A binder for this site has to satisfy two kinds of chemistry at once. The surface is a loop-rich patch where nonpolar side chains and bare glycines sit close to two arginines and an aspartate. Covering the greasy part pays only if the charged groups nearby also find suitable partners. The target is a mono/diheme cytochrome c family protein from Burkholderiales, one of a broad class of heme proteins best known for carrying electrons. Everything below, structures and outcomes alike, was computed rather than measured, so experiments might tell a different story.

The target chain, which may be one domain of the protein: MDLRAAALTLLLGAALPGGAVAQQAPAADAAARVELGRRTYTGTCARCHGLNLVTSGIGFDLRTFPQNDRERFERSVTQGLRAMPALGGALTPEQLDALWAYIGAVNGWKP

The site comprises Gly57, Ile58, Gly59, Phe60, Asp61, Phe65, Pro66, Leu81, Arg82 and Ala83 in loops, with Thr64 and Arg72 in helices. The starting binder was a 71-residue helical miniprotein, and the model could not place it dependably on the target.

The starting binder: SRARRLEVIEKHYNKIKDSVEPEDLYYLKKLKEAIEKMRAGDFSPETVHDVKNGMIQLTDDPEIYEFLRQN

This is the structural model for those sequences.
Amino acid sequence: MDLRAAALTLLLGAALPGGAVAQQAPAADAAARVELGRRTYTGTCARCHGLNLVTSGIGFDLRTFPQNDRERFERSVTQGLRAMPALGGALTPEQLDALWAYIGAVNGWKP
Amino acid sequence: SRARRLEVIEKHYNKIKDSVEPEDLYYLKKLKEAIEKMRAGDFSPETVHDVKNGMIQLTDDPEIYEFLRQN
């Protein structure tokens, strides 16, 4: 246990820990966001849009929602749209982001 | 009946088509395409669903919502 052992540990550690942490943290955060979205969707959206986006015919079929129109999604959810009530007062920004991630996961959207 | 169902749907489409917001033009186009399939005799579950889905997205008429729910 001397300065040579410490130096070798620092060199190996610098190359390995940064890469491993970066790879695992983004994947874990993505899965947690989808799960938050699923819970939020089930509690807030599913009564009209159906469990797992399988509409009963009351709400728009979110499986047909266009992948590239997140702005319309957010506006419709927060401000309402026609028969859909405004939900902005009931949802945090984190939950709104999570809803989009959940819808994307169910629809198989690619980043 | 199929003919009456199509008549109600087309009448409402024609009522709203010129007043949709620019951001709704995508959905109006999808609805028009589905109605054209239905007019050509395609009453498959997929086509019926696409017509209902487009109407649900675009209408604020409670009588149309009730019609779609029942038909």

Trial 1 combined E23Q + Y27V + I56V + D60F. The variant is predicted to bind worse than the baseline, which stayed as it was. Glu23 and Tyr27 sit on the binder's helix 2, Ile56 on helix 3 and Asp60 in a loop. The set removed two acids and one aromatic ring and trimmed an aliphatic side chain. With neither version reliably placed, no contact can account for the result.

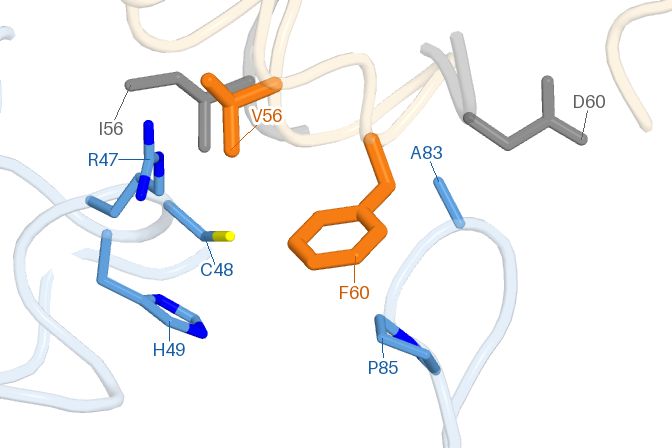
Close-up of I56V and D60F, old side chains gray, new ones orange and target residues blue (Arg47, Cys48, His49, Ala83 and Pro85), with the old binder laid onto the new pose. These views use one predicted model apiece and draw its polar contacts as dashes; the text counts only contacts that most of the models share.

Trial 2 brought E23D + Y27R + N53H + Q57E to the same baseline. It too is predicted to bind worse, and nothing was carried forward. On helix 2, the acid at 23 became shorter and the tyrosine gave way to a positive charge; on helix 3, Asn53 became an imidazole and Gln57 an acid. Neither design had a trustworthy pose, so the four effects cannot be separated.

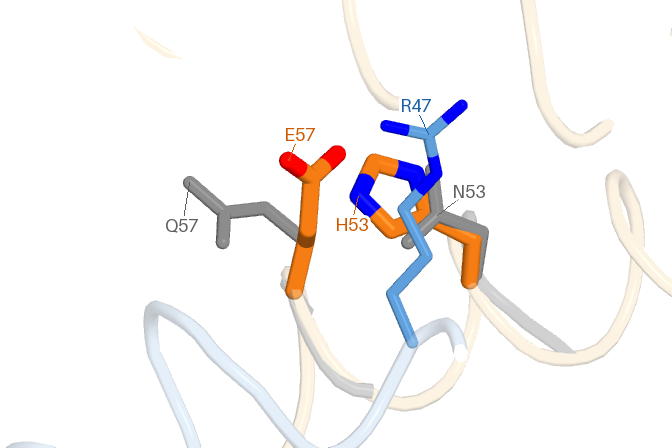
Close-up of N53H and Q57E near target Arg47, with the old binder laid onto the new pose.

Trial 3 made the single substitution E23N. It is predicted to bind worse, so Glu23 was kept. The change replaced a negative side chain on the binder's helix 2 with a shorter, neutral amide. The drop belongs to this one position, but without a dependable pose its cause stays open.

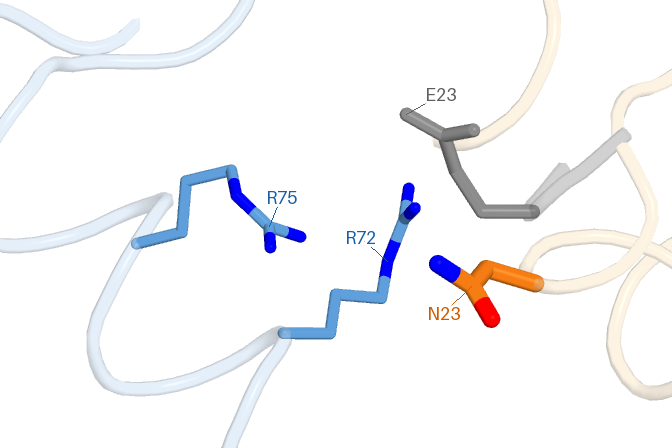
Close-up of E23N, with target residues Arg72 and Arg75.

Trial 4 tested E23D + D24R + Y26M + Q57V. The outcome was again a design that is predicted to bind worse, and the baseline held. Asp24 and Tyr26 also lie on helix 2; there the set reversed one charge and swapped an aromatic ring for a flexible thioether, while on helix 3 Gln57 lost its polar amide. The interface remained unresolved before and after, leaving no contact-based explanation.

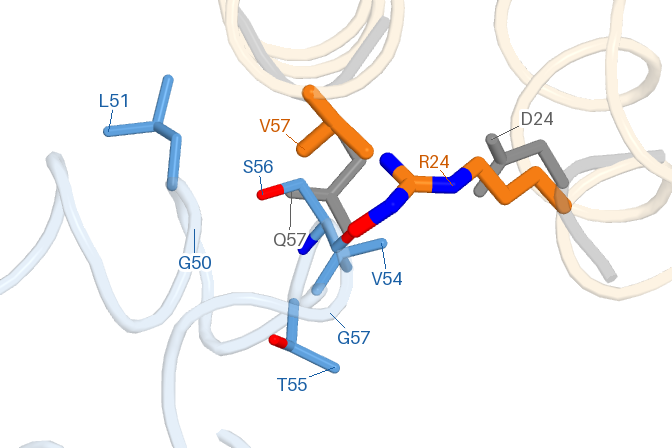
Close-up of Q57V and D24R, with target residues Gly50, Leu51, Val54, Thr55, Ser56 and Gly57, the old binder laid onto the new pose.

Trial 5 took N53H alone. This variant is predicted to bind worse, and Asn53 remained in the baseline. A compact amide on helix 3 had become a bulkier ring. The loss can be assigned to that swap, though not to any particular contact, since neither pose was dependable.

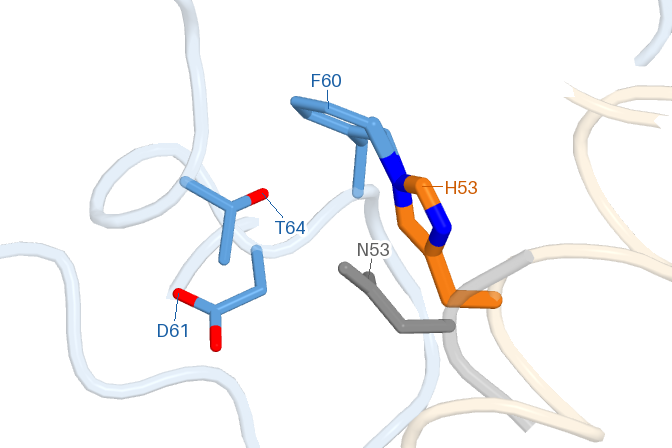
Close-up of N53H, with target residues Phe60, Asp61 and Thr64.

Trial 6 joined I9V + D24E + Q57E + T59F. Compared with the unchanged baseline, it is predicted to bind worse. Ile9, on helix 1, lost a little bulk; Asp24 kept its charge on a longer side chain; Gln57 gained a charge; and Thr59, in a loop, became a large aromatic. Once more the model offered no firm placement from which to choose among them.

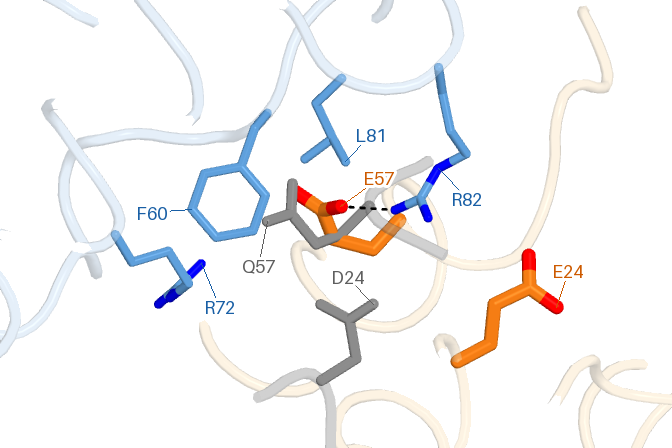
Close-up of Q57E and D24E, with target residues Phe60, Arg72, Leu81 and Arg82.

Trial 7 made one substitution, H49R. It is predicted to bind far better, and Arg49 was carried forward in a new baseline. His49 had belonged to a design without a reliable pose; with arginine there, on helix 3, the model settled on one, and the new side chain lay against the target's Asp61 and Thr64. A long, positively charged side chain probably suits this acidic, polar spot better than histidine.

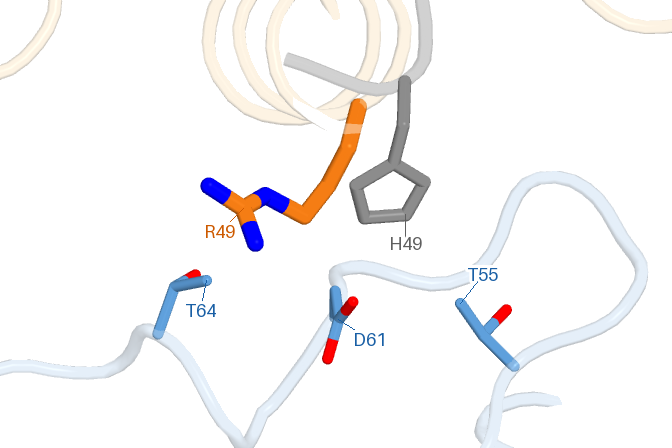
Close-up of H49R, with target residues Thr55, Asp61 and Thr64.

Trial 8 applied D24E + Y27F + R49H + Q57N to that baseline. The result is predicted to bind far worse, and all four were dropped. In the baseline, Asp24 formed salt bridges with the target's Arg72 and Arg82, Tyr27 rested on Phe60 and Arg72, and Gln57 touched Phe60, hydrogen-bonded to Arg72 and used its backbone to bond to Arg82. The variant had no dependable pose. Returning position 49 to histidine is a likely contributor, but the other three changes may have added to the loss.

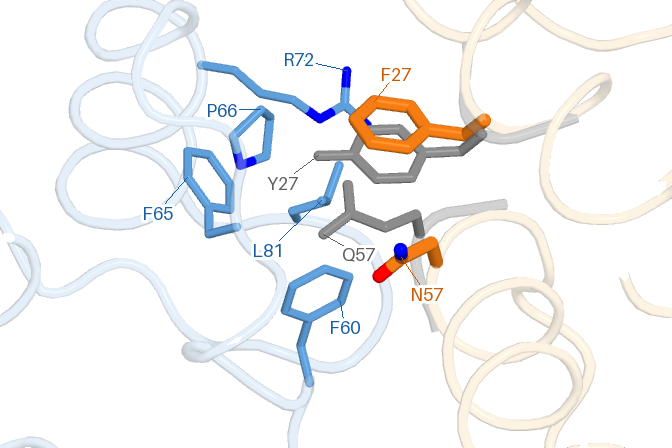
Close-up of Y27F and Q57N, with target residues Phe60, Phe65, Pro66, Arg72 and Leu81, the variant laid onto the earlier design's pose.

Trial 9 examined Y65W by itself. It is predicted to bind worse, so Tyr65 stayed. On helix 4, the tyrosine had touched the target's Ile58 and Ala83; tryptophan kept only Ala83, and the binder's Ile56 also lost its contact with Ile58. Less nonpolar contact may explain the decline.

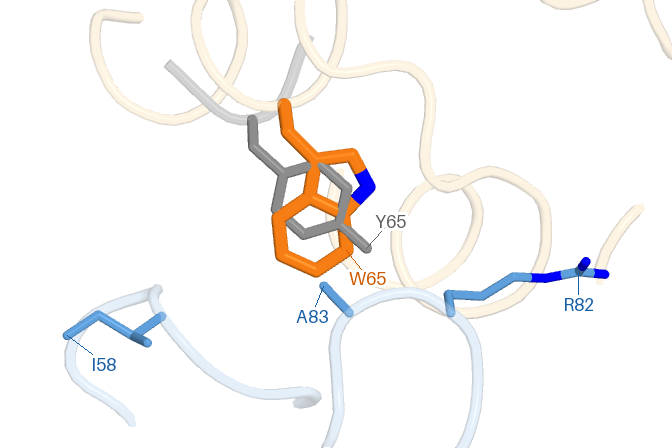
Close-up of Y65W, with target residues Ile58, Arg82 and Ala83.

Trial 10 paired two charge changes with two nonpolar ones: E23K + I56V + Q57E + L58M. The design is predicted to bind far worse, and the baseline was retained. Residue 23 still bonded to Arg72 through its backbone, and Glu57 gained a salt bridge with that arginine. Val56 kept Ile58 but lost Gly59 and Phe60, while residue 58 grazed Arg82 as before. New contacts from Tyr26 and Tyr27 to Pro66, and from Tyr27 to Asp69, did not rescue it. Placing Lys23 near a target arginine may have hurt through like-charge repulsion, but the contacts do not settle which change mattered.

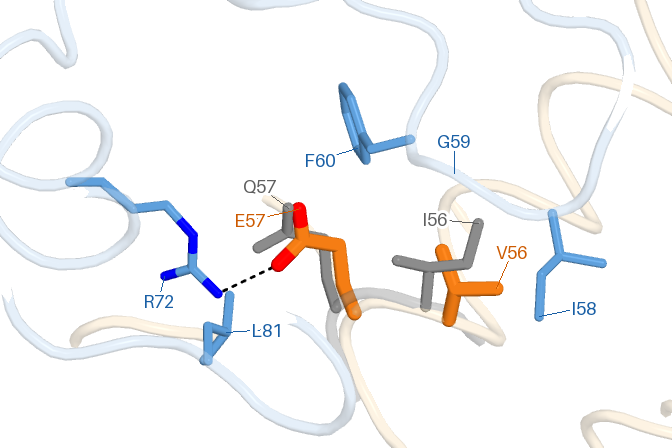
Close-up of Q57E and I56V, with target residues Ile58, Gly59, Phe60, Arg72 and Leu81.

Trial 11 combined Y26E + I56L + I64M + Y65W. It is predicted to bind better, and all four joined Arg49 in the new baseline. Tyr26 had only grazed Pro66, and Glu26 made no steady contact; residue 64, on helix 4, made none before or after. Leu56 touched Gly59 alone, where Ile56 had also reached Ile58 and Phe60. Trp65 exchanged Ile58 for Arg82 while keeping Ala83, and the unchanged Asp60 gained a salt bridge with Arg82. That pairing of opposite charges may have offset the lost contacts. Since Y65W alone had done worse, the gain belongs to the combination.

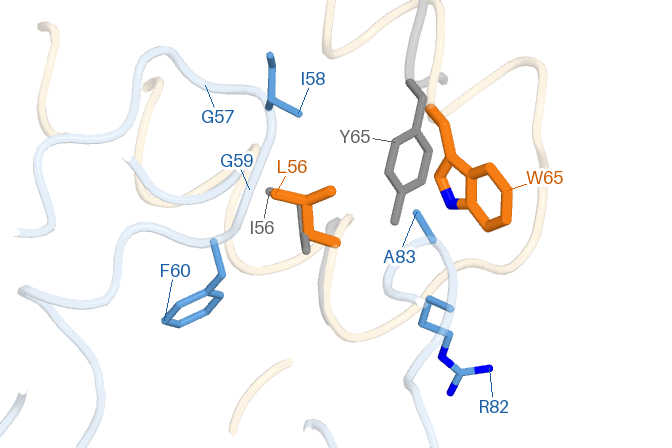
Close-up of I56L and Y65W, with target residues Gly57, Ile58, Gly59, Phe60, Arg82 and Ala83.

Trial 12 introduced N53Q + L56A + Q57R + D60P. It is predicted to bind far worse, and none was kept. Asn53 had touched Phe60 and hydrogen-bonded to Thr64 and the backbone of Asp61; Leu56 had covered Gly59; Gln57 had bonded to Arg72 and, through its backbone, Arg82; Asp60 had paired with Arg82. The dependable pose disappeared. Adding a positive charge at 57 and removing a negative one at 60, both near target arginines, plausibly contributed.

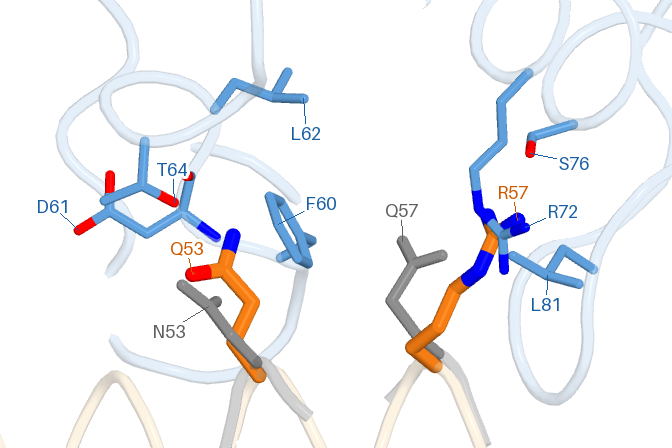
Close-up of N53Q and Q57R, with target residues Phe60, Asp61, Leu62, Thr64, Arg72, Ser76 and Leu81, the variant laid onto the earlier design's pose.

Trial 13 carried D24E + Y27R + Q57E + T59F. Relative to the baseline, it is predicted to bind far worse, so the substitutions were discarded. Asp24's salt bridges, Tyr27's contacts with Phe60 and Arg72, and Gln57's bonds were no longer supported by a reliable pose; Thr59 had only brushed Arg82. Arginine at 27 would face the target's Arg72, a likely source of repulsion, though the set does not isolate it.

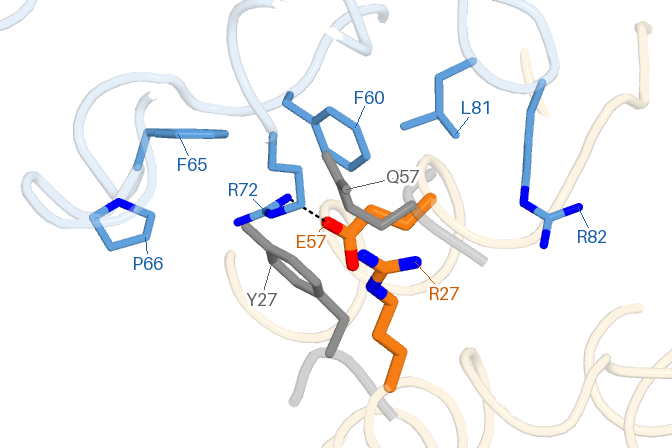
Close-up of Q57E and Y27R, with target residues Phe60, Phe65, Pro66, Arg72, Leu81 and Arg82.

Trial 14 changed four interface positions, R49E + N53L + L56M + D60E. The combination is predicted to bind far worse, and the baseline did not move. Arg49 had lain against Asp61 and Thr64, Asn53 had supplied hydrogen bonds, Leu56 had touched Gly59, and Asp60 had paired with Arg82; no firm pose remained. Glu49 would set a negative charge near Asp61, which probably counted against it, even though D60E preserved the charge at 60.

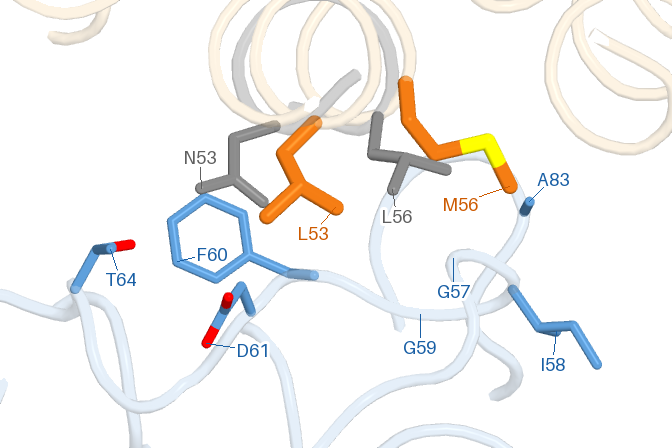
Close-up of L56M and N53L, with target residues Gly57, Ile58, Gly59, Phe60, Asp61, Thr64 and Ala83, the variant laid onto the earlier design's pose.

Trial 15 isolated N53I. It is predicted to bind far worse, and Asn53 was retained. The asparagine had combined contact with Phe60 and hydrogen bonds to Thr64 and the Asp61 backbone. Isoleucine offers nonpolar bulk but cannot make those side-chain hydrogen bonds, the likely reason the dependable pose was lost.

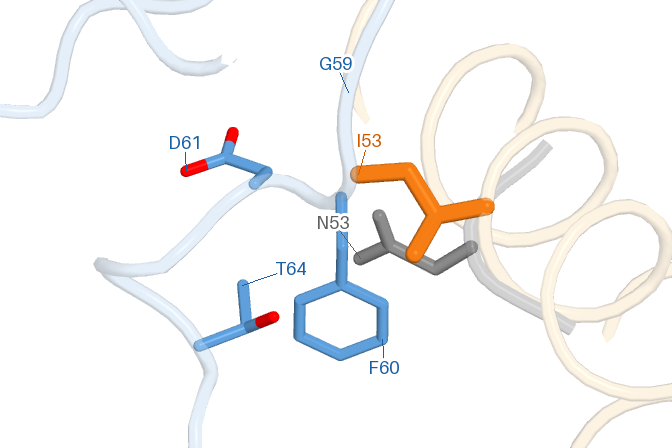
Close-up of N53I, with target residues Gly59, Phe60, Asp61 and Thr64, the variant laid onto the earlier design's pose.

Trial 16 assembled E23D + R49K + Q57Y + W65I. It is predicted to bind far worse, leaving the baseline in place. Some contacts grew: Asp23 added a salt bridge with Arg75, and Tyr57 reached Leu81 while keeping its bonds to Arg72 and Arg82. Elsewhere, Lys49 only skimmed Asp61, Ile65 traded Arg82 and Ala83 for Ile58, Leu56 lost Gly59, and Asp60 lost its salt bridge with Arg82. That lost charge pairing may have mattered, but the contacts do not fully explain so large a drop.

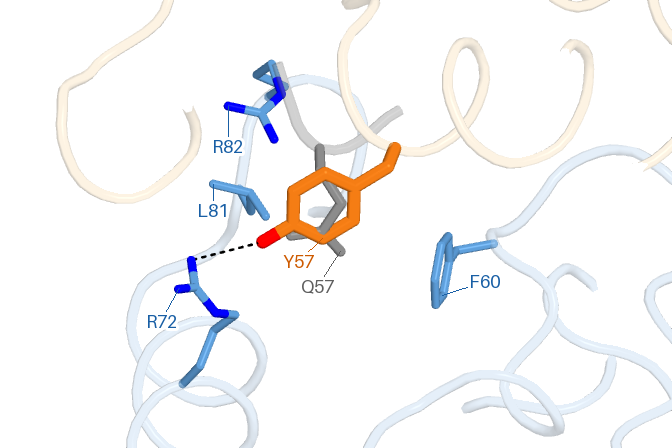
Close-up of Q57Y, with target residues Phe60, Arg72, Leu81 and Arg82.

The best design overall was therefore the one from trial 11, carrying Y26E + H49R + I56L + I64M + Y65W. It is predicted to bind far better than the starting binder, with a confidently modelled interface.

The final binder: SRARRLEVIEKHYNKIKDSVEPEDLEYLKKLKEAIEKMRAGDFSPETVRDVKNGMLQLTDDPEMWEFLRQN

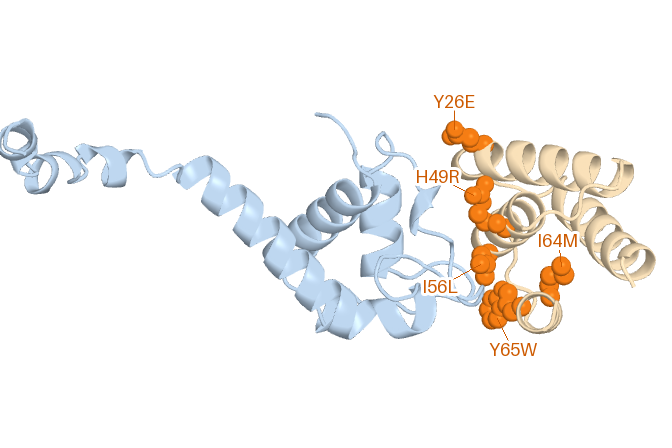
The whole final complex, target pale blue and binder pale orange, with side chains that differ from the start shown as orange spheres.

What this target wants, as far as the predictions go, is a binder that matches its charges while covering its loops. The clearest preferences are at two helix 3 positions. Position 49 favors arginine beside Asp61 and Thr64: it brought the large gain alone, while histidine, glutamate and lysine there all appeared in sets that fared far worse. Position 53 favors asparagine, whose small polar side chain serves Phe60, Asp61 and Thr64 together; isoleucine alone was strongly disfavored.

Around Arg72 and Arg82, the predictions favor acids at 24 and 60 and a neutral, hydrogen-bonding glutamine at 57. Aspartate was the best choice found at both acidic positions, but its replacements always came in groups. Glutamate at 57 could pair with Arg72 and still sat in losing sets, so an added salt bridge is no guarantee. Position 23 reaches Arg72 through its backbone, yet glutamate remained the favored side chain.

Tyrosine at 27 suits the mix of Phe60 and Arg72, and arginine there looks like a poor choice. Leucine at 56 and tryptophan at 65 worked as part of a set, covering Gly59 and the Arg82–Ala83 edge, but tryptophan alone did not help. The things to avoid are positive charge facing the arginines, negative charge facing Asp61, and greasy bulk where asparagine makes its hydrogen bonds.